# Binding determinants of a nanobody against ATP synthase subunit F

The target is ATP synthase subunit F from Clostridia: MKSFLISDNIDTLIGMRLSGVDGVICQTREEVLKTIEEKIKDVSIGVIVVTDIIKNMATTEIMEYKIKLDKTLIVEIPSINSKYEKNYITKYIRDSIGVKF

The starting nanobody, numbered sequentially like the target, is: QVQLQESGGGLVQAGGSLRLSCAASAALSRNYIMGWYRQAPGKERAAAAAATYGGSYPAADSVKGRFTISRDNAKNTVYLQMNSLKPEDTAVYYCAAWNIYRPYRDYWGQGTQVTVSS

Structure prediction before any mutation:
């Protein structure tokens, strides 16, 4: 089972990629929703990680996914455009989803 | 399709240096990151360093300060300068390029062996 990142910023994307988590950048609400719909159909992906900036682009829809989805977990992480450091974000994800990076 | 070709691997004594090169057969768009992964015997493949088109060069903590990536967009080439090499750096080193907007659009090189003797 793998995790997949949807990020608002390239620094988080690269940091997560260097830690073994695949991902993409989304710039619009429509890109976010399209990407989530694609990834929930991918049975190899059990966790979709979104930055808080991404979550805020589609807050209502993401909250509905968290309620509706039974096979895929959506996890929020702080963005570097928030107040948290990159190392904290990487450690938080590692500890929260049990994925060794 | 784009092909990635690594060169510069080989045998080196601990404390030594190597410079790896990876040339892409055609220009990659600004949406591609180029980088280096490595796989030691019996271990999972792990990312070492990456270079954006715009000049950001992040590196994994395990190699930070010893490995330096650079990217020449005009030559479609990335370089990995590896200094202060240790036996634990022994691995096959793979060049990769990946699209920041489109998952699963990755290109991979064939790999080059780096062996660090004590």
């Amino acid at each position: 089972m793998k995790s997949f990142l949807i990020s608002d910023n390239i620094d988080t994307l690269i940091g997560m990629r260097l830690s073994g988590v695949d991902g993409v950048i989304c710039q619009t609400r429509e890109e976010v929703l399209k990407t989530i719909e694609e990834k929930i159909k991918d049975v190899s992906i059990g966790v979709i990680v979104v930055t808080d900036i991404i979550k805020n682009m589609a807050t209502t829809e993401i909250m509905e996914y968290k309620i509706k989805l039974d096979k895929t977990l959506i996890v929020e992480i702080p963005s570097i455009n928030s107040k948290y450091e990159k190392n904290y974000i990487t450690k938080y994800i590692r500890d929260s989803i049990g994925v060794k990076f | 399709q784009v092909q990635l070709q690594e060169s510069g691997g080989g045998l080196v004594q601990a404390g030594g240096s190597l410079r790896l090169s990876c040339a892409a057969s055609a220009a990659l768009s600004r949406n591609y990151i180029m980088g280096w992964y490595r796989q030691a015997p019996g271990k999972e493949r792990a990312a070492a360093a990456a270079a954006t088109y715009g000049g950001s060069y992040p590196a994994a903590d395990s190699v930070k300060g010893r490995f330096t990536i650079s990217r020449d967009n005009a030559k479609n080439t990335v370089y990995l300068q590896m200094n202060s090499l240790k036996p634990e750096d022994t691995a096959v080193y793979y060049c990769a390029a990946w699209n920041i907007y489109r998952p699963y659009r990755d290109y991979w090189g064939q790999g080059t062996q780096v062996t660090v003797s004590s």

All structures and binding effects described here are predicted by computation, and none is measured.

## The CDR3 loop and CDR2 position 58

The first candidate has valine in place of the nanobody's Ile100 and leucine in place of Tyr101. It scores far below the starting design, which serves as the reference until a candidate outscores it. In the reference, Ile100 rests against target Ile10, Leu13 and Ile25 and forms a backbone hydrogen bond with the last, while Tyr101 lies on target Ile25 and Gln27. The candidate has no reliable pose, but its smaller side chains may cover this largely nonpolar surface less well.

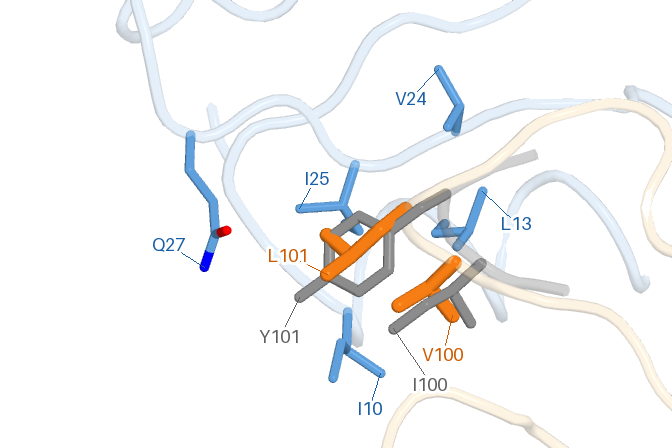
Valine in place of Ile100 and leucine in place of Tyr101, with old side chains gray, new ones orange and target residues, including Ile10, Leu13, Ile25 and Gln27, blue. In every panel, a dashed line is a polar contact in that particular model; the discussion ignores those that don't recur across predictions.

With isoleucine in place of Pro58 and phenylalanine in place of Tyr101, the nanobody scores far below the reference. Pro58 had touched target Ile14 and Leu18, and the new complex is too uncertain to show what replaces that contact. Both swaps preserve nonpolar surface, so shape at position 58 or the tyrosine hydroxyl may matter.

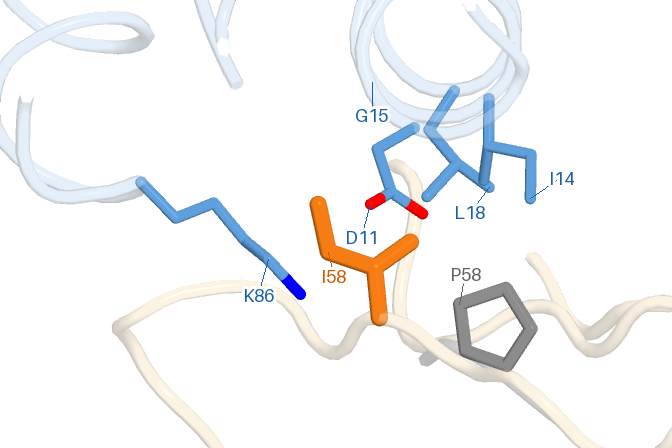
Isoleucine in place of Pro58, near target Ile14 and Leu18.

Leucine in place of Ile100, together with lysine in place of Tyr101, scores below the reference. No dependable binding mode emerges. Leucine moves the branch point of a side chain fitted among target Ile10, Leu13 and Ile25, and lysine exchanges a ring for a flexible, charged chain. Either could disturb the original packing.

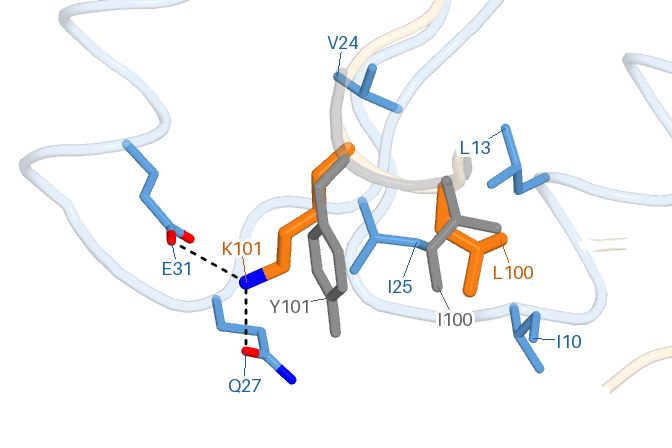
Leucine in place of Ile100 and lysine in place of Tyr101, with target Ile10, Leu13, Ile25 and Gln27.

The next candidate carries arginine in place of Pro58 and glycine in place of Tyr101, and scores far below the reference. Its placement is unresolved. Plausibly, a long cation suits target Ile14 and Leu18 poorly, while glycine leaves no side chain to cover target Ile25 and Gln27.

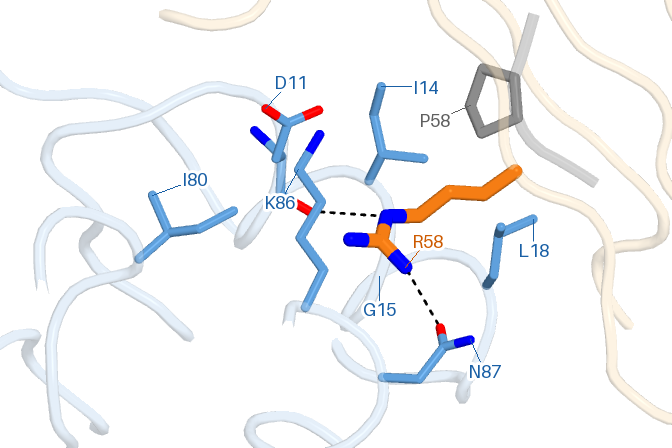
Arginine in place of Pro58, with target Ile14, Leu18 and Lys86.

## The target's helical face and Lys39

Phenylalanine in place of Ile33 and valine in place of Ala59 score about level with the reference, and neither is kept. In CDR1, the ring retains the contacts of Ile33 with target Ile10 and Ile14 and also reaches Leu13. Position 59 only grazes target Leu18 with either side chain. The salt bridge from nanobody Asp106 to target Arg17 disappears, perhaps offsetting the added packing.

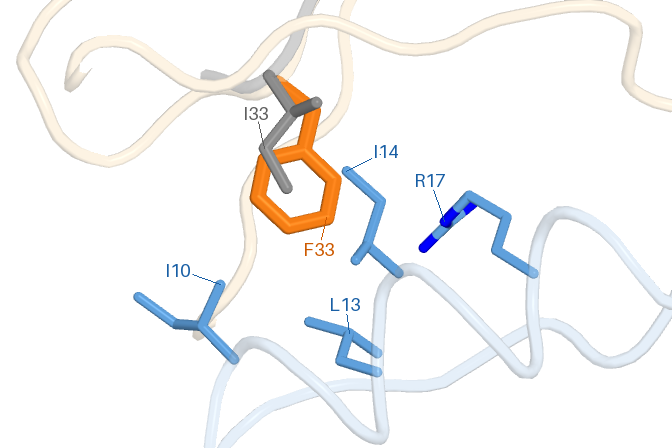
Phenylalanine in place of Ile33, beside target Ile10, Leu13, Ile14 and Arg17.

A candidate with glycine in place of Pro58 and aspartate in place of Pro103 scores far above the reference and replaces it. Pro103 had lain against target Phe4, Val24 and Lys39. Aspartate keeps the Phe4 contact and pairs its negative charge with Lys39 in a salt bridge. Gly58 gives up most of the proline's packing, while nanobody Thr52 gains contact with target Ile14 and the Asp106 bridge to target Arg17 is lost. The new charge pair is an attractive explanation, although the two swaps cannot be separated.

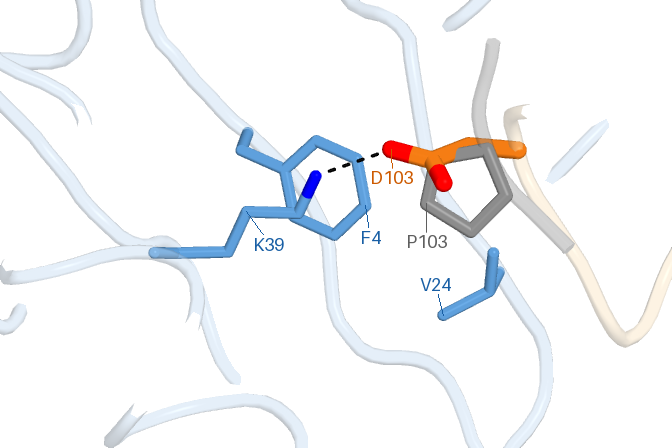
Aspartate in place of Pro103, with target Phe4, Val24 and Lys39.

On this background, serine in place of Thr52 and aspartate in place of Gly54 score above the reference, and both are carried forward. Lacking threonine's methyl group, Ser52 only brushes target Ile10 and Ile14, and position 54 makes no lasting contact before or after. Nanobody Asp106 regains its bridge to target Arg17, while Ile100 loses its packing against target Ile25. These mixed changes do not clearly explain the gain.

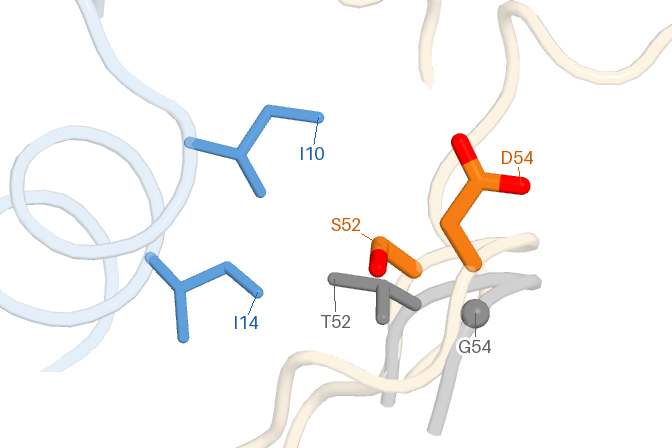
Serine in place of Thr52 and aspartate in place of Gly54, with target Ile10 and Ile14.

Threonine in place of Ile33, combined with leucine in place of Asp103, scores far below the reference. The pose is unreliable, so only chemistry offers a reason. Leucine cannot form the salt bridge to target Lys39, and threonine brings a hydroxyl to a position that had faced the nonpolar target Ile14.

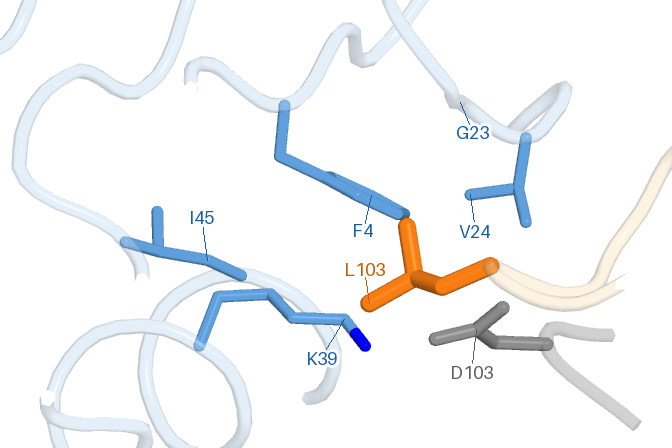
Leucine in place of Asp103, overlaid on the reference pose near target Phe4, Val24 and Lys39.

With leucine in place of Ser56 and aspartate in place of Gly58, the score is essentially unchanged and the reference stands. The hydrogen bond from Ser56 to target Asp11 gives way to leucine packing across target Ile10, Asp11 and Ile14, and Asp58 meets target Leu18. In CDR3, Ile100 recovers its packing with target Ile25 as Asp103 loses its packing with target Lys39. The gains and losses appear to balance.

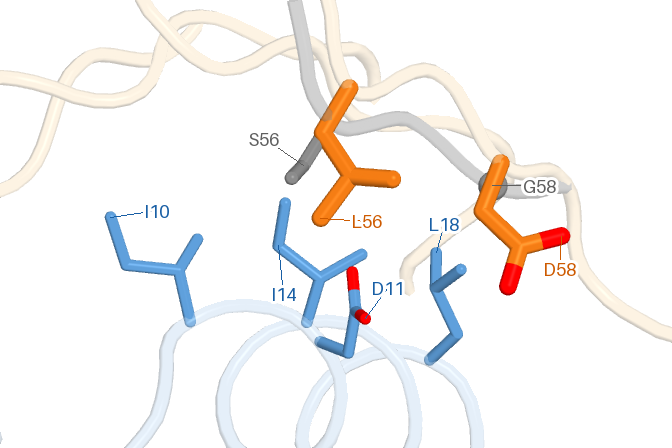
Leucine in place of Ser56 and aspartate in place of Gly58, along target Ile10, Asp11, Ile14 and Leu18.

## Target Arg17 and CDR2 position 52

The next candidate combines valine in place of Ile33, glycine in place of Tyr104 and tyrosine in place of Arg105. It scores above the reference and takes over that role. Val33 keeps the contact with target Ile14. Whereas Tyr104 had no stable partner, the Gly104 backbone forms hydrogen bonds with target Arg17 and Asp22, and position 105, previously out of contact, now skims Arg17.

Nanobody Trp98 also gains packing against target Leu13 and Ile14, as does Ile100 against target Ile25. In exchange, target Arg17 loses its bonds to nanobody Tyr37 and Asp106, and nanobody Asp103 keeps its bridge to target Lys39 without the accompanying packing. Glycine's conformational freedom may let the loop settle closer, but the gain belongs to the three swaps together.

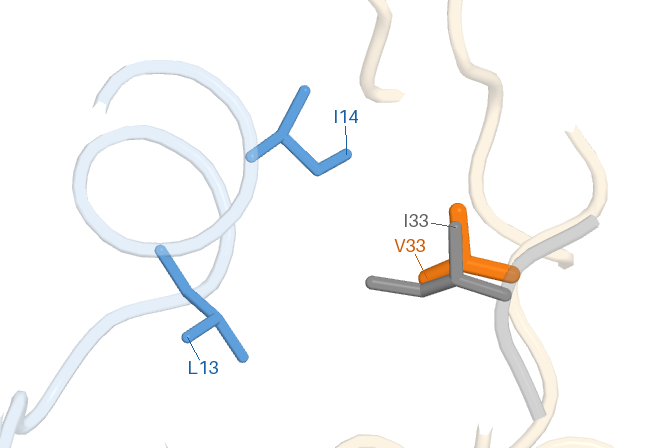
Valine in place of Ile33, next to target Leu13 and Ile14.

Leucine in place of Ser52, lysine in place of Tyr101 and alanine in place of Gly104 yield a score far below the new reference. The nanobody adopts a different pose, with position 52 leaving target Ile10 for target Lys86 and Phe101. Neither Lys101 nor Ala104 of the nanobody holds a steady contact, so the tyrosine's interactions with target Ile25 and Gln27 vanish along with the glycine's backbone bonds.

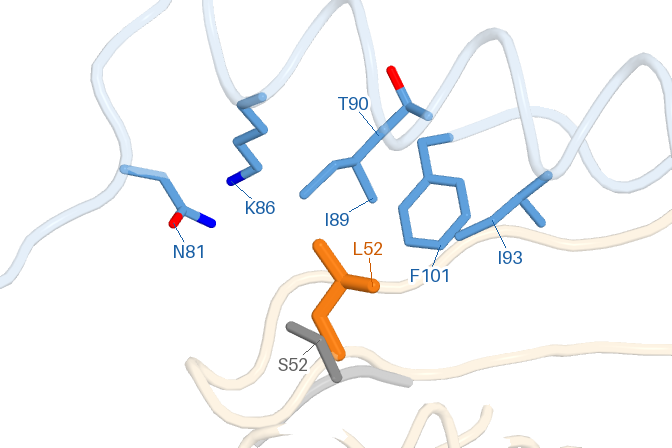
Leucine in place of Ser52, near target Lys86 and Phe101, with the reference overlaid on the new pose.

A candidate bearing valine in place of Ser52 and glutamate in place of Ala59 scores far below the reference. Val52 reaches target Ile14 as well as Ile10, nanobody Ala50 also meets Ile14, and Glu59 lies at the edge of target Leu18 and Lys86. However, Gly104 loses its hydrogen bond to target Asp22. Extra packing in CDR2 may therefore come at the expense of the fit of CDR3.

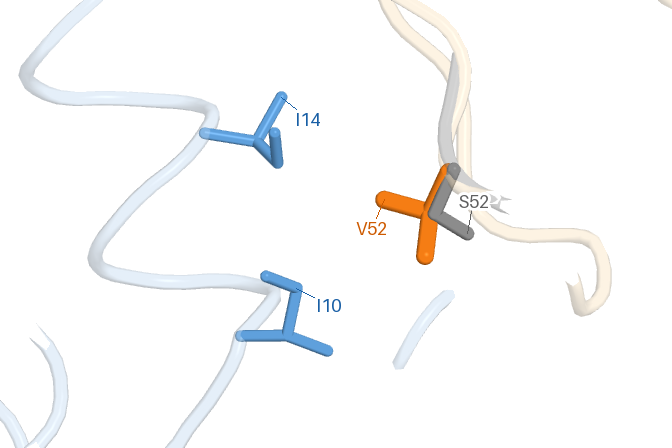
Valine in place of Ser52, beside target Ile10 and Ile14, with the reference overlaid on the new pose.

## CDR3 position 103 and the CDR2 edge

With leucine in place of Ser52, aspartate in place of Trp98 and asparagine in place of Asp103, the score falls far below the reference. The candidate cannot be placed with confidence. Aspartate lacks the broad ring that spanned target Leu13, Ile14 and Arg17, asparagine lacks the charge that paired with target Lys39, and leucine adds bulk near target Ile10. Any of these could contribute.

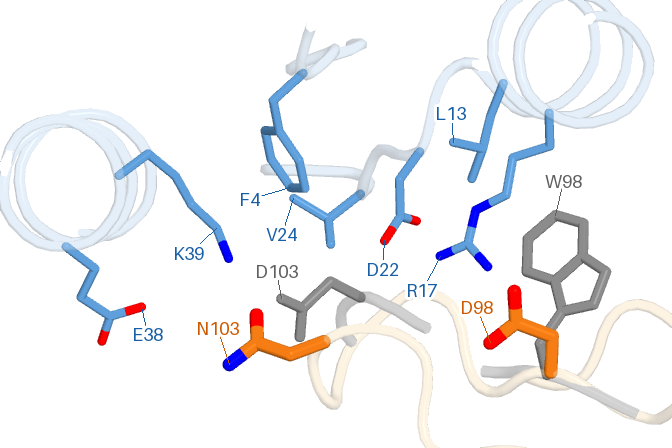
Asparagine in place of Asp103 and aspartate in place of Trp98, overlaid on the reference pose with target Phe4, Leu13, Arg17 and Lys39.

Methionine in place of Gly58, lysine in place of Asp103 and glutamine in place of Gly104 together score far below the reference. No trustworthy pose results. In the reference geometry, Lys103 would face the like charge of target Lys39, and glutamine might disfavor the backbone shape through which Gly104 reaches target Arg17 and Asp22.

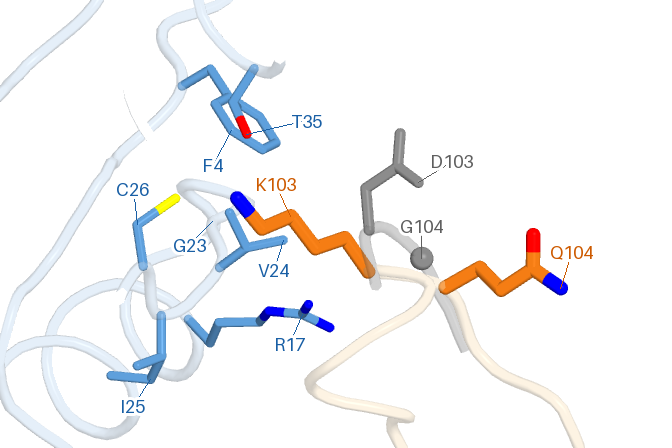
Lysine in place of Asp103 and glutamine in place of Gly104, overlaid on the reference pose with target Phe4, Arg17 and Val24.

Another candidate has phenylalanine in place of Ser52, glycine in place of Arg102 and glutamate in place of Asp103. It scores far below the reference. Phe52 still meets target Ile10, and Glu103, like aspartate, contacts target Phe4 and bridges to Lys39 while lying near the negative Asp22. The clearest loss is the backbone hydrogen bond from position 102 to target Arg17. Glycine may loosen the loop here, although the contacts scarcely account for so large a drop.

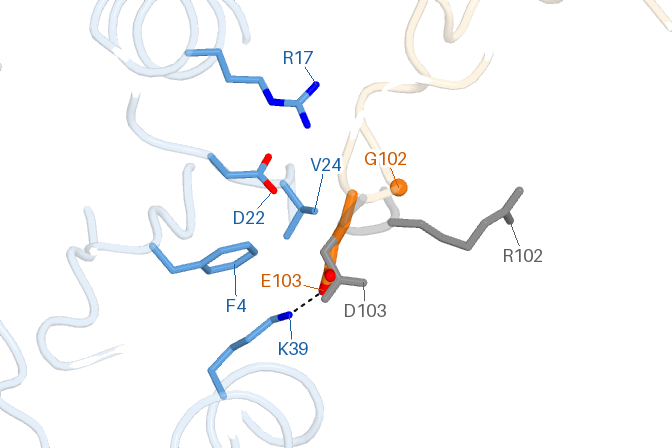
Glutamate in place of Asp103 and glycine in place of Arg102, with target Phe4, Arg17, Asp22 and Lys39.

Phenylalanine in place of Ser56 and serine in place of Asp103 score on a par with the reference and are not adopted. Position 56 trades its hydrogen bond to target Asp11 for packing against target Ile10. Ser103 loses contact with target Phe4 and holds Lys39 through a hydrogen bond instead of a salt bridge. It also removes a negative charge from beside target Asp22, which may compensate in part.

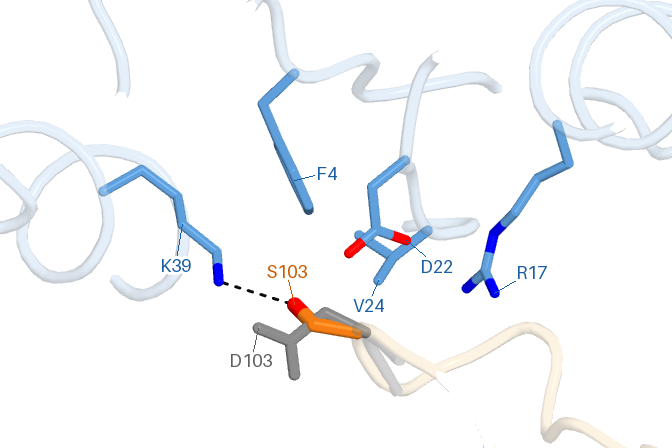
Serine in place of Asp103, among target Phe4, Asp22 and Lys39.

When serine in place of Asp103 is paired with arginine in place of Tyr105, the candidate scores below the reference. Ser103 touches target Phe4 and hydrogen-bonds to Lys39. Target Arg17 returns to nanobody Tyr37 and Asp106, leaving the backbone of Arg102 and Gly104, and nanobody Trp98 loses contact with target Ile14. Since Ser103 is tolerated alongside Phe56, this suggests that Tyr105 helps organize the loop around target Arg17 despite making little contact itself.

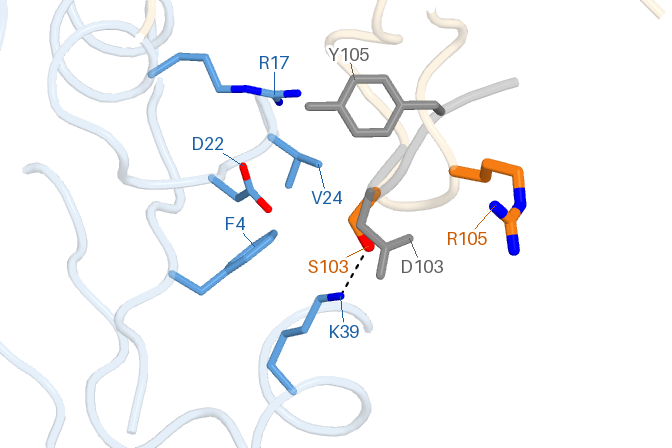
Serine in place of Asp103 and arginine in place of Tyr105, with target Phe4, Arg17, Asp22 and Lys39.

Glutamate in place of Ser52 and glycine in place of Ala59 score far below the reference. Glu52 maintains contact with target Ile10 but brings its carboxylate close to target Asp11, while position 59 still only grazes target Leu18. Charge repulsion is a plausible cause, though added flexibility at position 59 cannot be excluded.

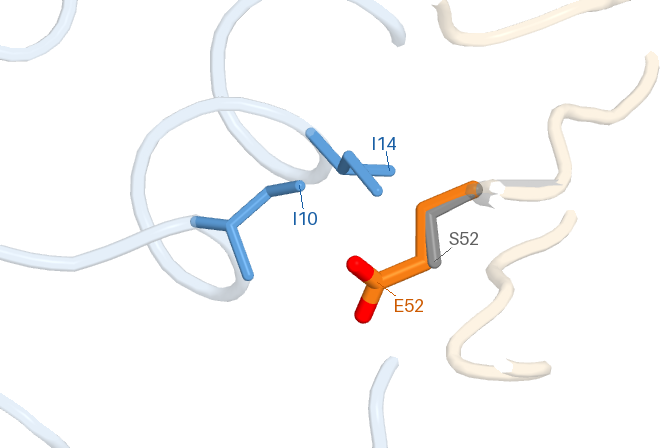
Glutamate in place of Ser52, near target Ile10 and Ile14, with the reference overlaid on the new pose.

## The interface as a whole

The best design overall carries Val33, Ser52, Asp54, Gly58, Asp103, Gly104 and Tyr105. It scores far above the starting nanobody, and its interface is predicted with confidence.

Its sequence is: QVQLQESGGGLVQAGGSLRLSCAASAALSRNYVMGWYRQAPGKERAAAAAASYDGSYGAADSVKGRFTISRDNAKNTVYLQMNSLKPEDTAVYYCAAWNIYRDGYDYWGQGTQVTVSS

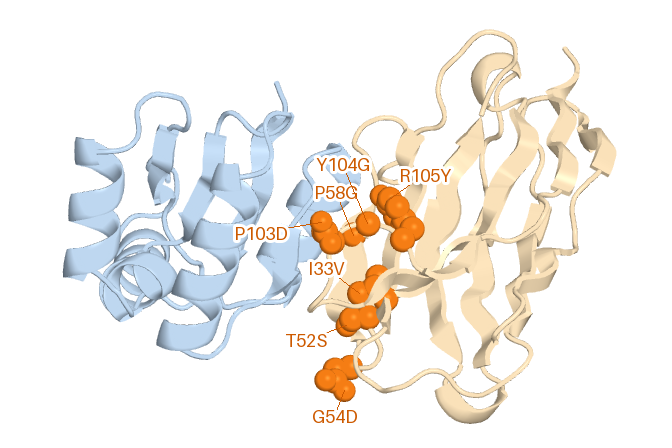
The final complex, with the target pale blue, the nanobody pale orange and side chains that differ from the start as orange spheres.

The predictions favor a binder that covers the target's nonpolar helical face and the neighboring strand, chiefly through CDR3. A broad aromatic residue at nanobody position 98 spans target Leu13, Ile14 and Arg17. Isoleucine at 100 fits among target Ile10, Leu13 and Ile25 and pairs with the strand backbone, while tyrosine at 101 covers target Ile25 and hydrogen-bonds to Gln27. Every candidate that alters these three positions scores lower, though always with more than one swap. A hydrophobic residue at 33 and the framework's Ala47 complete the cover over target Ile14 and Leu18.

At the polar end of the loop, the models prefer a short partner for target Lys39 at position 103, with aspartate retained and serine tolerated in one setting. They also favor Gly104 together with Arg102 and Tyr105, an arrangement that presents the loop's backbone to target Arg17 and Asp22. In CDR2, they favor a small serine at 52 and accept glycine or aspartate at 58, while position 56 tolerates either a hydrogen-bonding or a hydrophobic side chain.

On the evidence of combined swaps, the predictions argue against larger or acidic residues at 52, bulky ones at 58, nonpolar or positive ones at 103, and replacing the glycine at 104. Additional packing does not by itself improve predicted binding, and the favored design keeps the CDR3 backbone seated against the target.